Reshaping a minibinder for a sulfur carrier protein

A tryptophan on a loop near the end of the chain marks the site studied here on the molybdopterin synthase sulfur carrier subunit from Acidobacteriota. The site also takes in several strands and another loop, and its partner is a helical minibinder of 87 residues. All structures and changes in binding described here are predictions, not measurements.

Target: MITFQIAGYLTEFTGGRAEIKLDGSAATVAGALNQLWSKHVGLRDRVLTEQGNVRPHVNLFLNNQIVRRDRVLQTEIAGDAEICIMPAVSGGWLDH

Starting binder: MNKELKKVFREVEKKVDSGLSAEQVAKIKKKVAKIIKNLSKKERKELASVLGIPEDAVEIVAAKGEHGGEADALLKFIIWKALKLLQ

This is the structural model for those sequences.
């Protein structure tokens, strides 16, 4: 079970859903995110650059621990996980 | 949770649906960071426990406030987790 917590304005790209549960598993954060994009296509471009890197204006947390932007996609997942995707700019993380 | 901090989070929750300006958000971050800095060690451990976050995340914010990329990100995360808890 991979649970995504979507913060702020990013819920505009998940149909207003702040919590998304996927029954699958993933070996890495990148693998978990790929499953998320398959269900919520518009969200990917708000989280990743066209080069596939996490945008400077987005923070990712794995099991309530901040994960470095330059390492986050490679970070391994063991078992069930909760991934928080949070806008980093202004008040965008509070809207919703 | 510390009473002063809980009061601030309740006030923020009431305003979030009507929108918060960048200036208001900056004031909230500064106020929360100041309260966290003045918490006892026991109160900081309790905050971490209540929010389900690592104790060192709270200690980083207590030491640095909003200064530095990691501390600022953790401060925002603490506020966001607290608001979810109050919903």
């Amino acid at each position: 079970m991979i649970t995504f917590q979507i913060a702020g304005y990013l819920t505009e790209f998940t149909g207003g859903r702040a919590e998304i549960k996927l029954d699958g598993s993933a070996a890495t954060v990148a693998g978990a995110l790929n499953q998320l994009w398959s269900k919520h296509v518009g969200l990917r471009d708000r989280v990743l650059t066209e080069q596939g890197n996490v945008r400077p204006h987005v923070n990712l947390f794995l099991n309530n621990q901040i994960v470095r932007r330059d390492r986050v996609l490679q970070t391994e997942i063991a078992g069930d996980a909760e991934i928080c995707i949070m806008p980093a700019v202004s008040g965008g993380w509070l809207d919703h | 949770m510390n009473k002063e901090l809980k009061k601030v989070f309740r006030e923020v929750e009431k305003k979030v649906d009507s929108g918060l300006s960048a200036e208001q958000v900056a004031k909230i971050k500064k106020k929360v960071a100041k309260i966290i800095k003045n918490l006892s060690k026991k109160e900081r451990k309790e905050l971490a426990s209540v929010l389900g976050i690592p104790e060192d995340a709270v200690e980083i914010v207590a030491a640095k406030g909003e200064h530095g990329g990691e501390a600022d990100a953790l401060l925002k995360f603490i506020i966001w987790k607290a608001l979810k808890l109050l919903q």

At the start, binder helix 5 lies across the target's strands and joins helix 2 in holding the tryptophan, target W93. A binder loop meets target N64 and Q65. Each trial edits the parent sequence, meaning the best binder so far.

Trial 1 is L74R/F77L, both in helix 5. Binder L74 rests against target I66, and binder F77 against target F61, N64 and C84. The variant is predicted to engage the target less strongly than the parent sequence and is dropped. It has no reliable placement on the target, so contacts cannot show which edit is responsible.

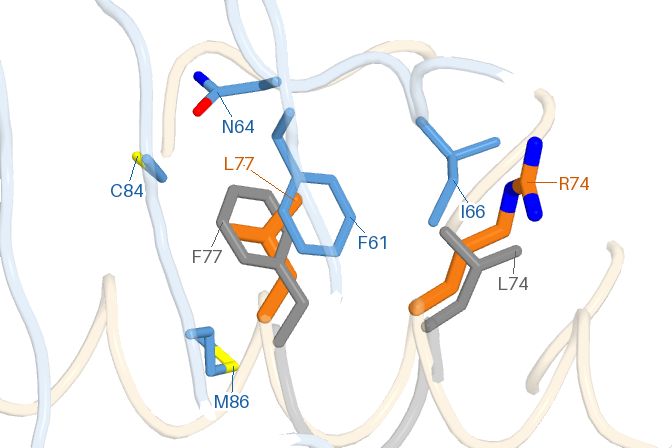
L74R/F77L near target F61, N64 and I66, with old side chains gray, new ones orange and target residues blue. Only one of the repeated predictions is pictured each time, with dashes for its possible hydrogen bonds; some don't hold up in repeat predictions, and the text doesn't count them.

Trial 2 is G69P/L74Y, also in helix 5. Binder G69 has no lasting contact, while L74 meets target I66. Modelled binding moves upward, and both edits enter the parent sequence. Binder Y74 keeps that contact, reaches target F61 and hydrogen bonds to the I66 backbone. These additions may explain the gain, although the proline, still without a steady partner, could help by stiffening the binder.

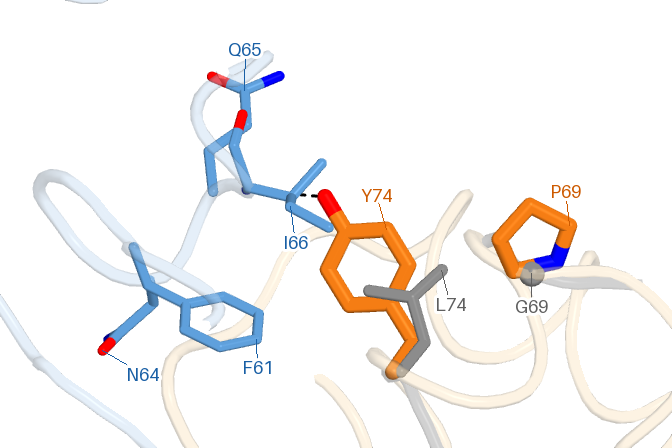
G69P/L74Y with target F61, N64, Q65 and I66.

Trial 3 is V16Y/W80I. Binder V16, in helix 1, touches target L94, and binder W80, in helix 5, spans target Q5, A7, C84, M86 and W93. The pair is likely a large setback and is discarded. No dependable complex emerges. Isoleucine may be too small to replace so broad a ring, but the new tyrosine could also contribute.

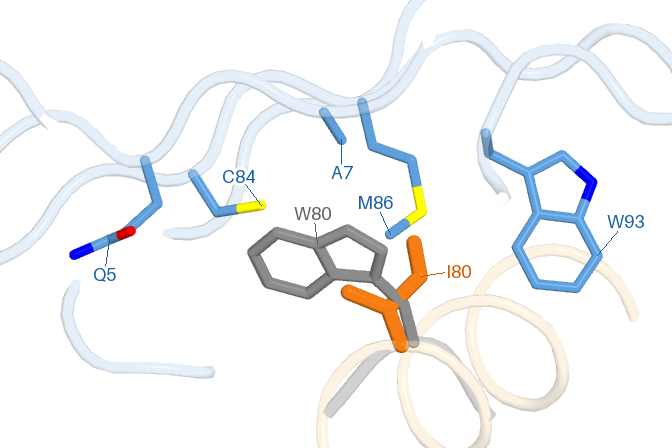
W80I overlaid on the parent's pose, with target Q5, A7, C84, M86 and W93.

Trial 4 is K29N/F77W. Binder K29, in helix 2, lies against target W93, and binder F77 against target F61, N64 and C84. The variant is expected to bind less strongly than the parent sequence, which stays. Binder N29 hydrogen bonds to target S90 and W93, binder W77 trades target C84 for M86, and binder K84 loses its hydrogen bond to target Q5. The larger ring may nudge helix 5 enough to outweigh the new bonds.

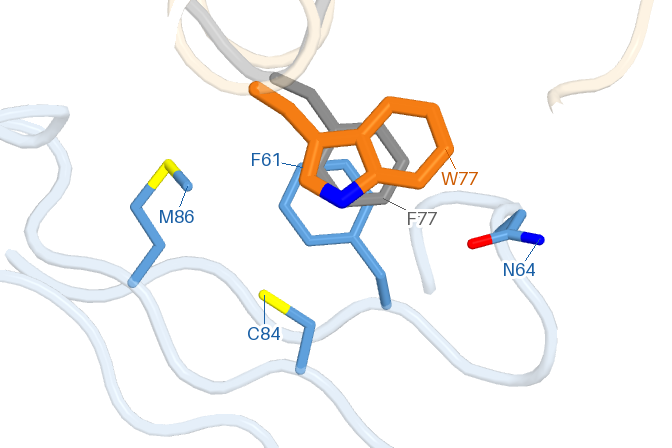
F77W with target F61, N64, C84 and M86.

Trial 5, K81L/K84P, replaces helix 5 lysines that hydrogen bond to target N64 and Q5, respectively. Predicted binding falls sharply, and neither edit is kept. The variant cannot be placed with confidence. Neither new side chain can form those bonds, and proline tends to disrupt a helix, so either edit could be costly.

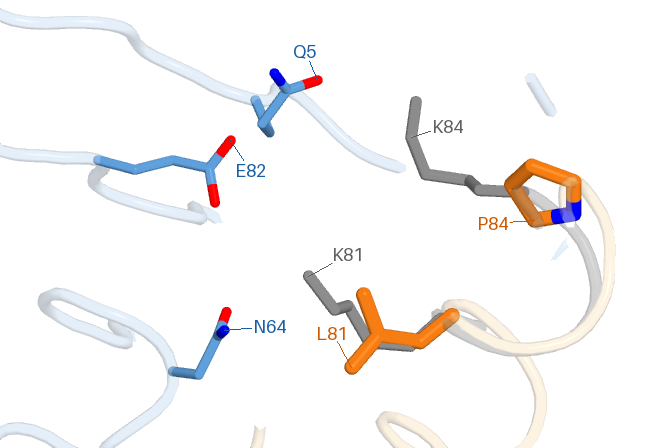
K81L/K84P overlaid on the parent's pose, with target Q5, N64 and E82.

Trial 6 is Y74F/K81V. Binder Y74 contacts target F61 and I66 and bonds to the latter's backbone, while binder K81 bonds to target N64. This is likely a major setback, and the parent sequence stands. The bound arrangement is uncertain. Each edit removes a hydrogen bond donor, a plausible cause, but their effects cannot be separated.

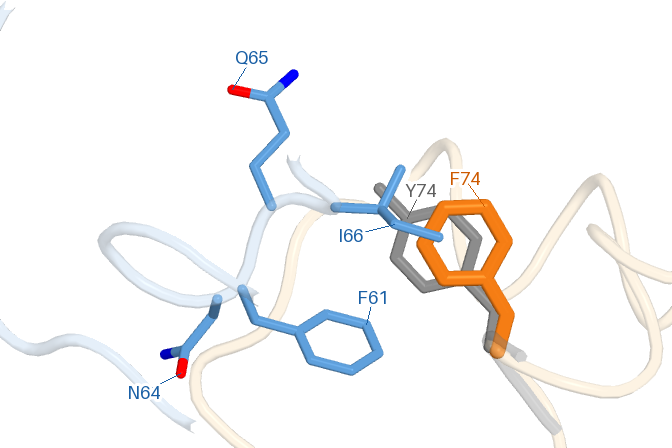
Y74F overlaid on the parent's pose, with target F61 and I66.

Trial 7 is I53V/I79K. Binder I53, in the loop, meets target N64, and binder I79, in helix 5, meets target W93. The variant is predicted to hold the target less strongly and is set aside. Binder V53 only grazes its partner. Binder K79 still touches the tryptophan and adds hydrogen bonds to the backbone of target G92 and D95, which apparently do not repay the loss of the isoleucines.

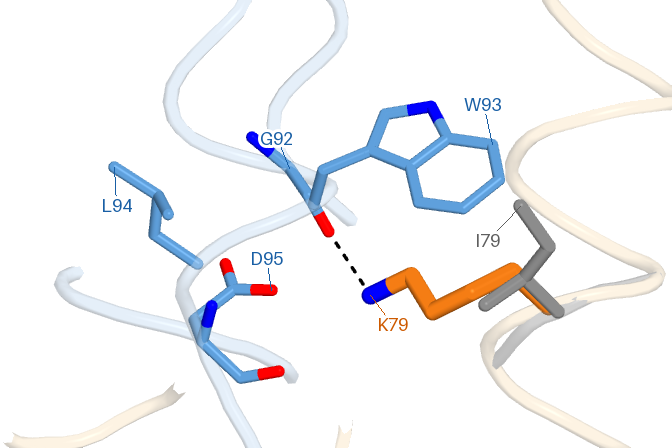
I79K with target G92, W93, L94 and D95.

Trial 8 is F77L alone, replacing the ring that touches target F61, N64 and C84. Computed binding rises, and the edit joins the parent sequence. Leucine keeps the F61 and N64 contacts, binder A73 reaches target F61, and binder K81 gains a salt bridge to target E82. A smaller side chain may let the helix settle better. This points toward L74R as the trouble in trial 1, although the background has since changed.

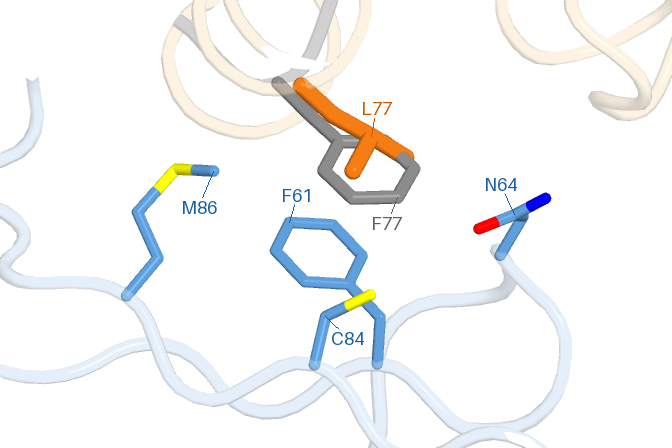
F77L with target F61, N64, C84 and M86.

Trial 9 is W80N/Q87Y. Binder W80 covers target Q5, A7, C84 and M86, while the binder's last residue, Q87, just brushes target H96. The pair is likely a severe setback and is rejected. No trustworthy pose results. Putting a small polar side chain on a largely nonpolar patch is the more probable cause, though it is not tested alone.

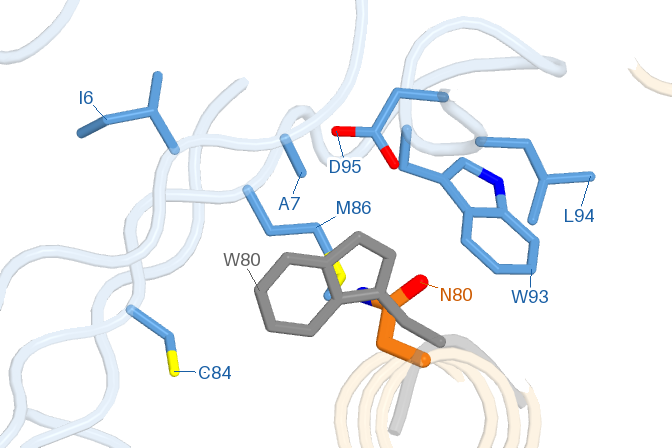
W80N overlaid on the parent's pose, with target A7, C84 and M86.

Trial 10 is P54R/Y74L. Binder P54, in the loop, touches target N64 and Q65. Binder Y74 touches target F61, Q65 and I66 and makes its backbone hydrogen bond. The variant is modelled as binding far less strongly and is dropped. The arginine moves to target N63, the leucine keeps only target F61, and binder V25 and K29 let go of target W93. The loss fits a useful role for the tyrosine, though removing proline may also loosen the loop.

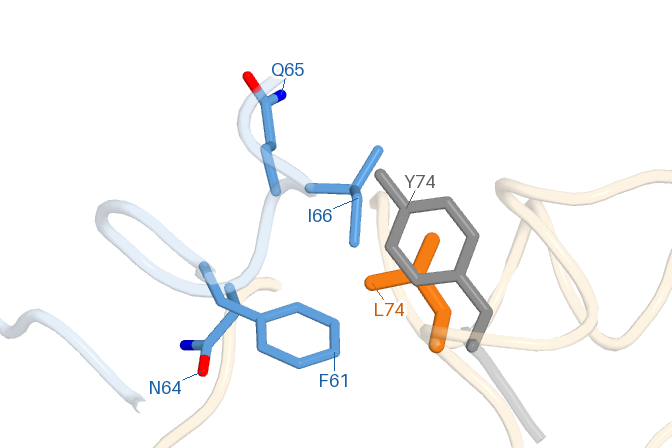
Y74L with target F61, Q65 and I66.

Trial 11 is I79Q, at a binder position that leans on target W93. Predicted binding moves downward, so isoleucine stays. Glutamine still touches the ring, and binder K76 gains a hydrogen bond to the backbone of target V89, but binder V25 and K29 lose the tryptophan. Together with I79K, this suggests that the pocket around the ring needs a nonpolar wall here.

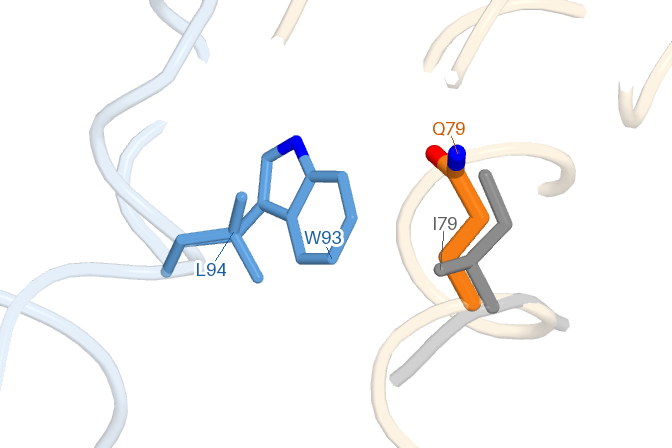
I79Q with target W93 and L94.

Trial 12 is K84L, at a binder lysine that by now only skims target Q5. The edit is likely a setback and is not retained. Leucine skims the same residue, and binder W80 gains a contact with target I6. These contacts do not explain the decline.

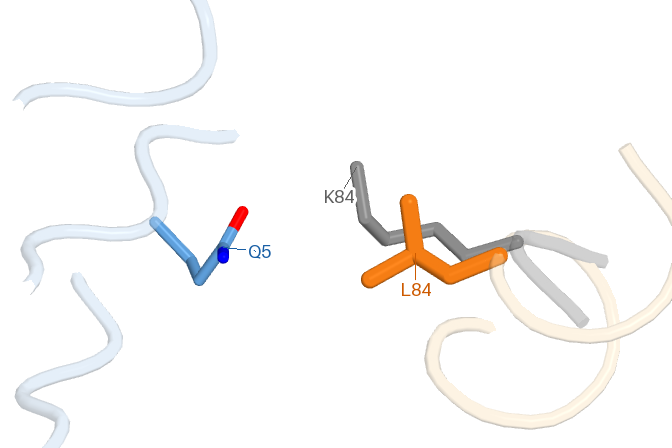
K84L with target Q5.

Trial 13 is D72F/K81G, both in helix 5. Binder D72 hardly reaches target A88, whereas binder K81 hydrogen bonds to target N64 and pairs with target E82. The variant is expected to engage the target far less strongly and is discarded. Its position on the target is unresolved. Every replacement of K81 has fared very poorly, which implicates the lysine's polar contacts, although each came with another edit.

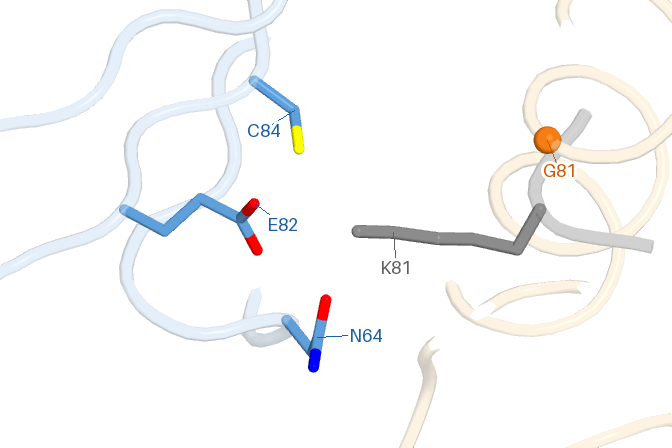
K81G with target N64, E82 and C84.

Trial 14 is K29E/W80Y. Binder K29 lies along target W93, and binder W80 covers target Q5, A7, C84 and M86. Modelled binding moves far upward, and both edits enter the parent sequence. Binder E29 hydrogen bonds to target S90, W93 and the G91 backbone. Binder Y80 preserves the old packing, reaches target W93 and hydrogen bonds to target Q5. Binder V12 and I28 also close on the target tryptophan, though binder K76 loses a bond to the backbone of target A88. Glutamate probably suits the loop's hydrogen bond donors, and tyrosine adds a hydroxyl while remaining aromatic, but neither can be credited alone.

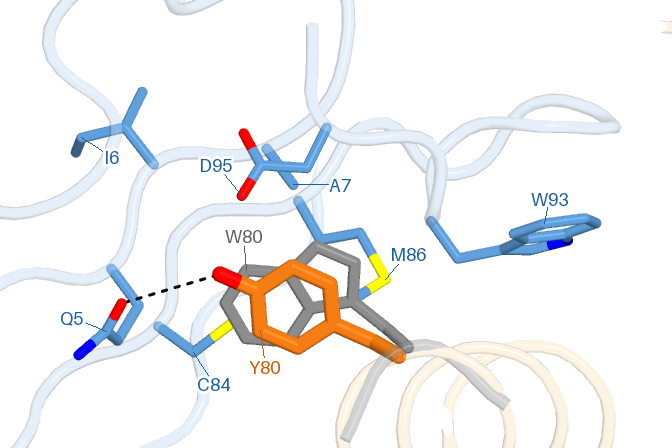
W80Y with target Q5, A7, C84, M86 and W93.

Trial 15 is I53D, in the binder loop that rests on target N64. It is likely a large setback, and isoleucine is retained. Aspartate finds no lasting partner and the binder shifts: its V25 and E29 now meet target N64, while its V12 and V25 leave target W93. A charge in place of nonpolar packing may unseat the loop, consistent with the reduced contact of the shorter valine earlier.

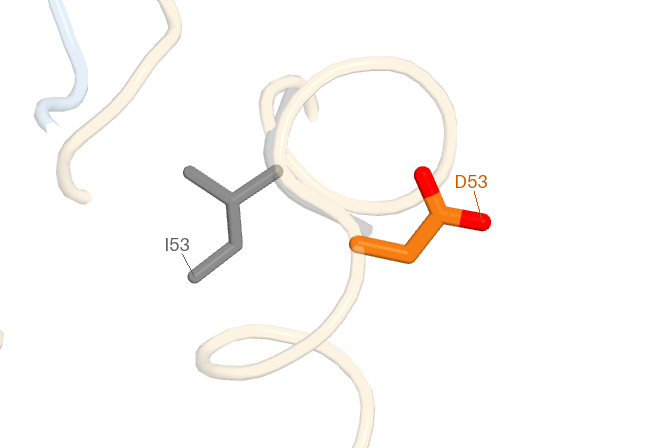
I53D, with the parent binder overlaid on the variant's pose.

Trial 16 is V25Y/K76I. Binder V25, in helix 2, touches target S90 and W93, and binder K76, in helix 5, runs along target A88, V89, S90 and W93. The variant is predicted to bind less strongly than the parent sequence and is dropped. The tyrosine adds target G91 and L94, the isoleucine exchanges target V89 and S90 for G92, and binder Y80 loses target C84. Extra contact on the loop may come at the expense of fit elsewhere.

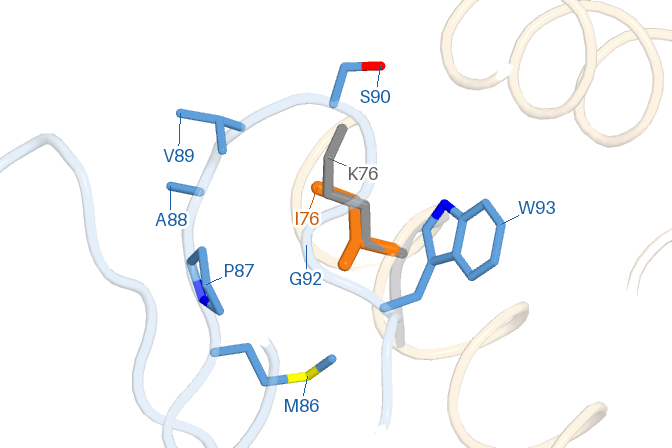
K76I with target A88, V89, S90, G92 and W93.

The best design is that of trial 14, carrying K29E/G69P/L74Y/F77L/W80Y. It is predicted to bind far better than the start, and its interface is modelled with confidence.

Final binder: MNKELKKVFREVEKKVDSGLSAEQVAKIEKKVAKIIKNLSKKERKELASVLGIPEDAVEIVAAKGEHGPEADAYLKLIIYKALKLLQ

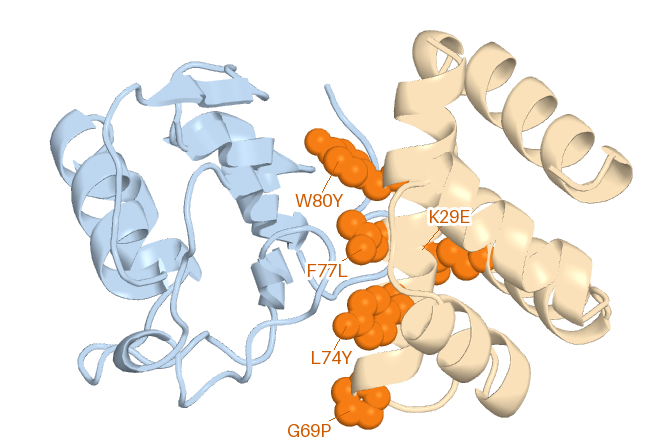
The final complex, with the target pale blue, the binder pale orange and side chains that differ from the start as orange spheres.

The predictions favor a binder that surrounds target W93 with nonpolar side chains, here V12, V25, I28, I79 and L83, while binder E29 hydrogen bonds to that loop and binder K76 lies along it. Across the target's strands, they favor tyrosines at binder positions 74 and 80, each both packing and hydrogen bonding, with leucine rather than a ring at 77. Around target N64, they favor isoleucine at binder position 53 and a lysine at 81 that also reaches target E82. Lysine is preferred at binder position 84 too, where it ends up paired with target D95.

Single edits argue against aspartate at binder position 53, glutamine at 79 and leucine at 84. Paired edits suggest, less directly, avoiding a small side chain at 80 or the loss of binder Y74 or K81.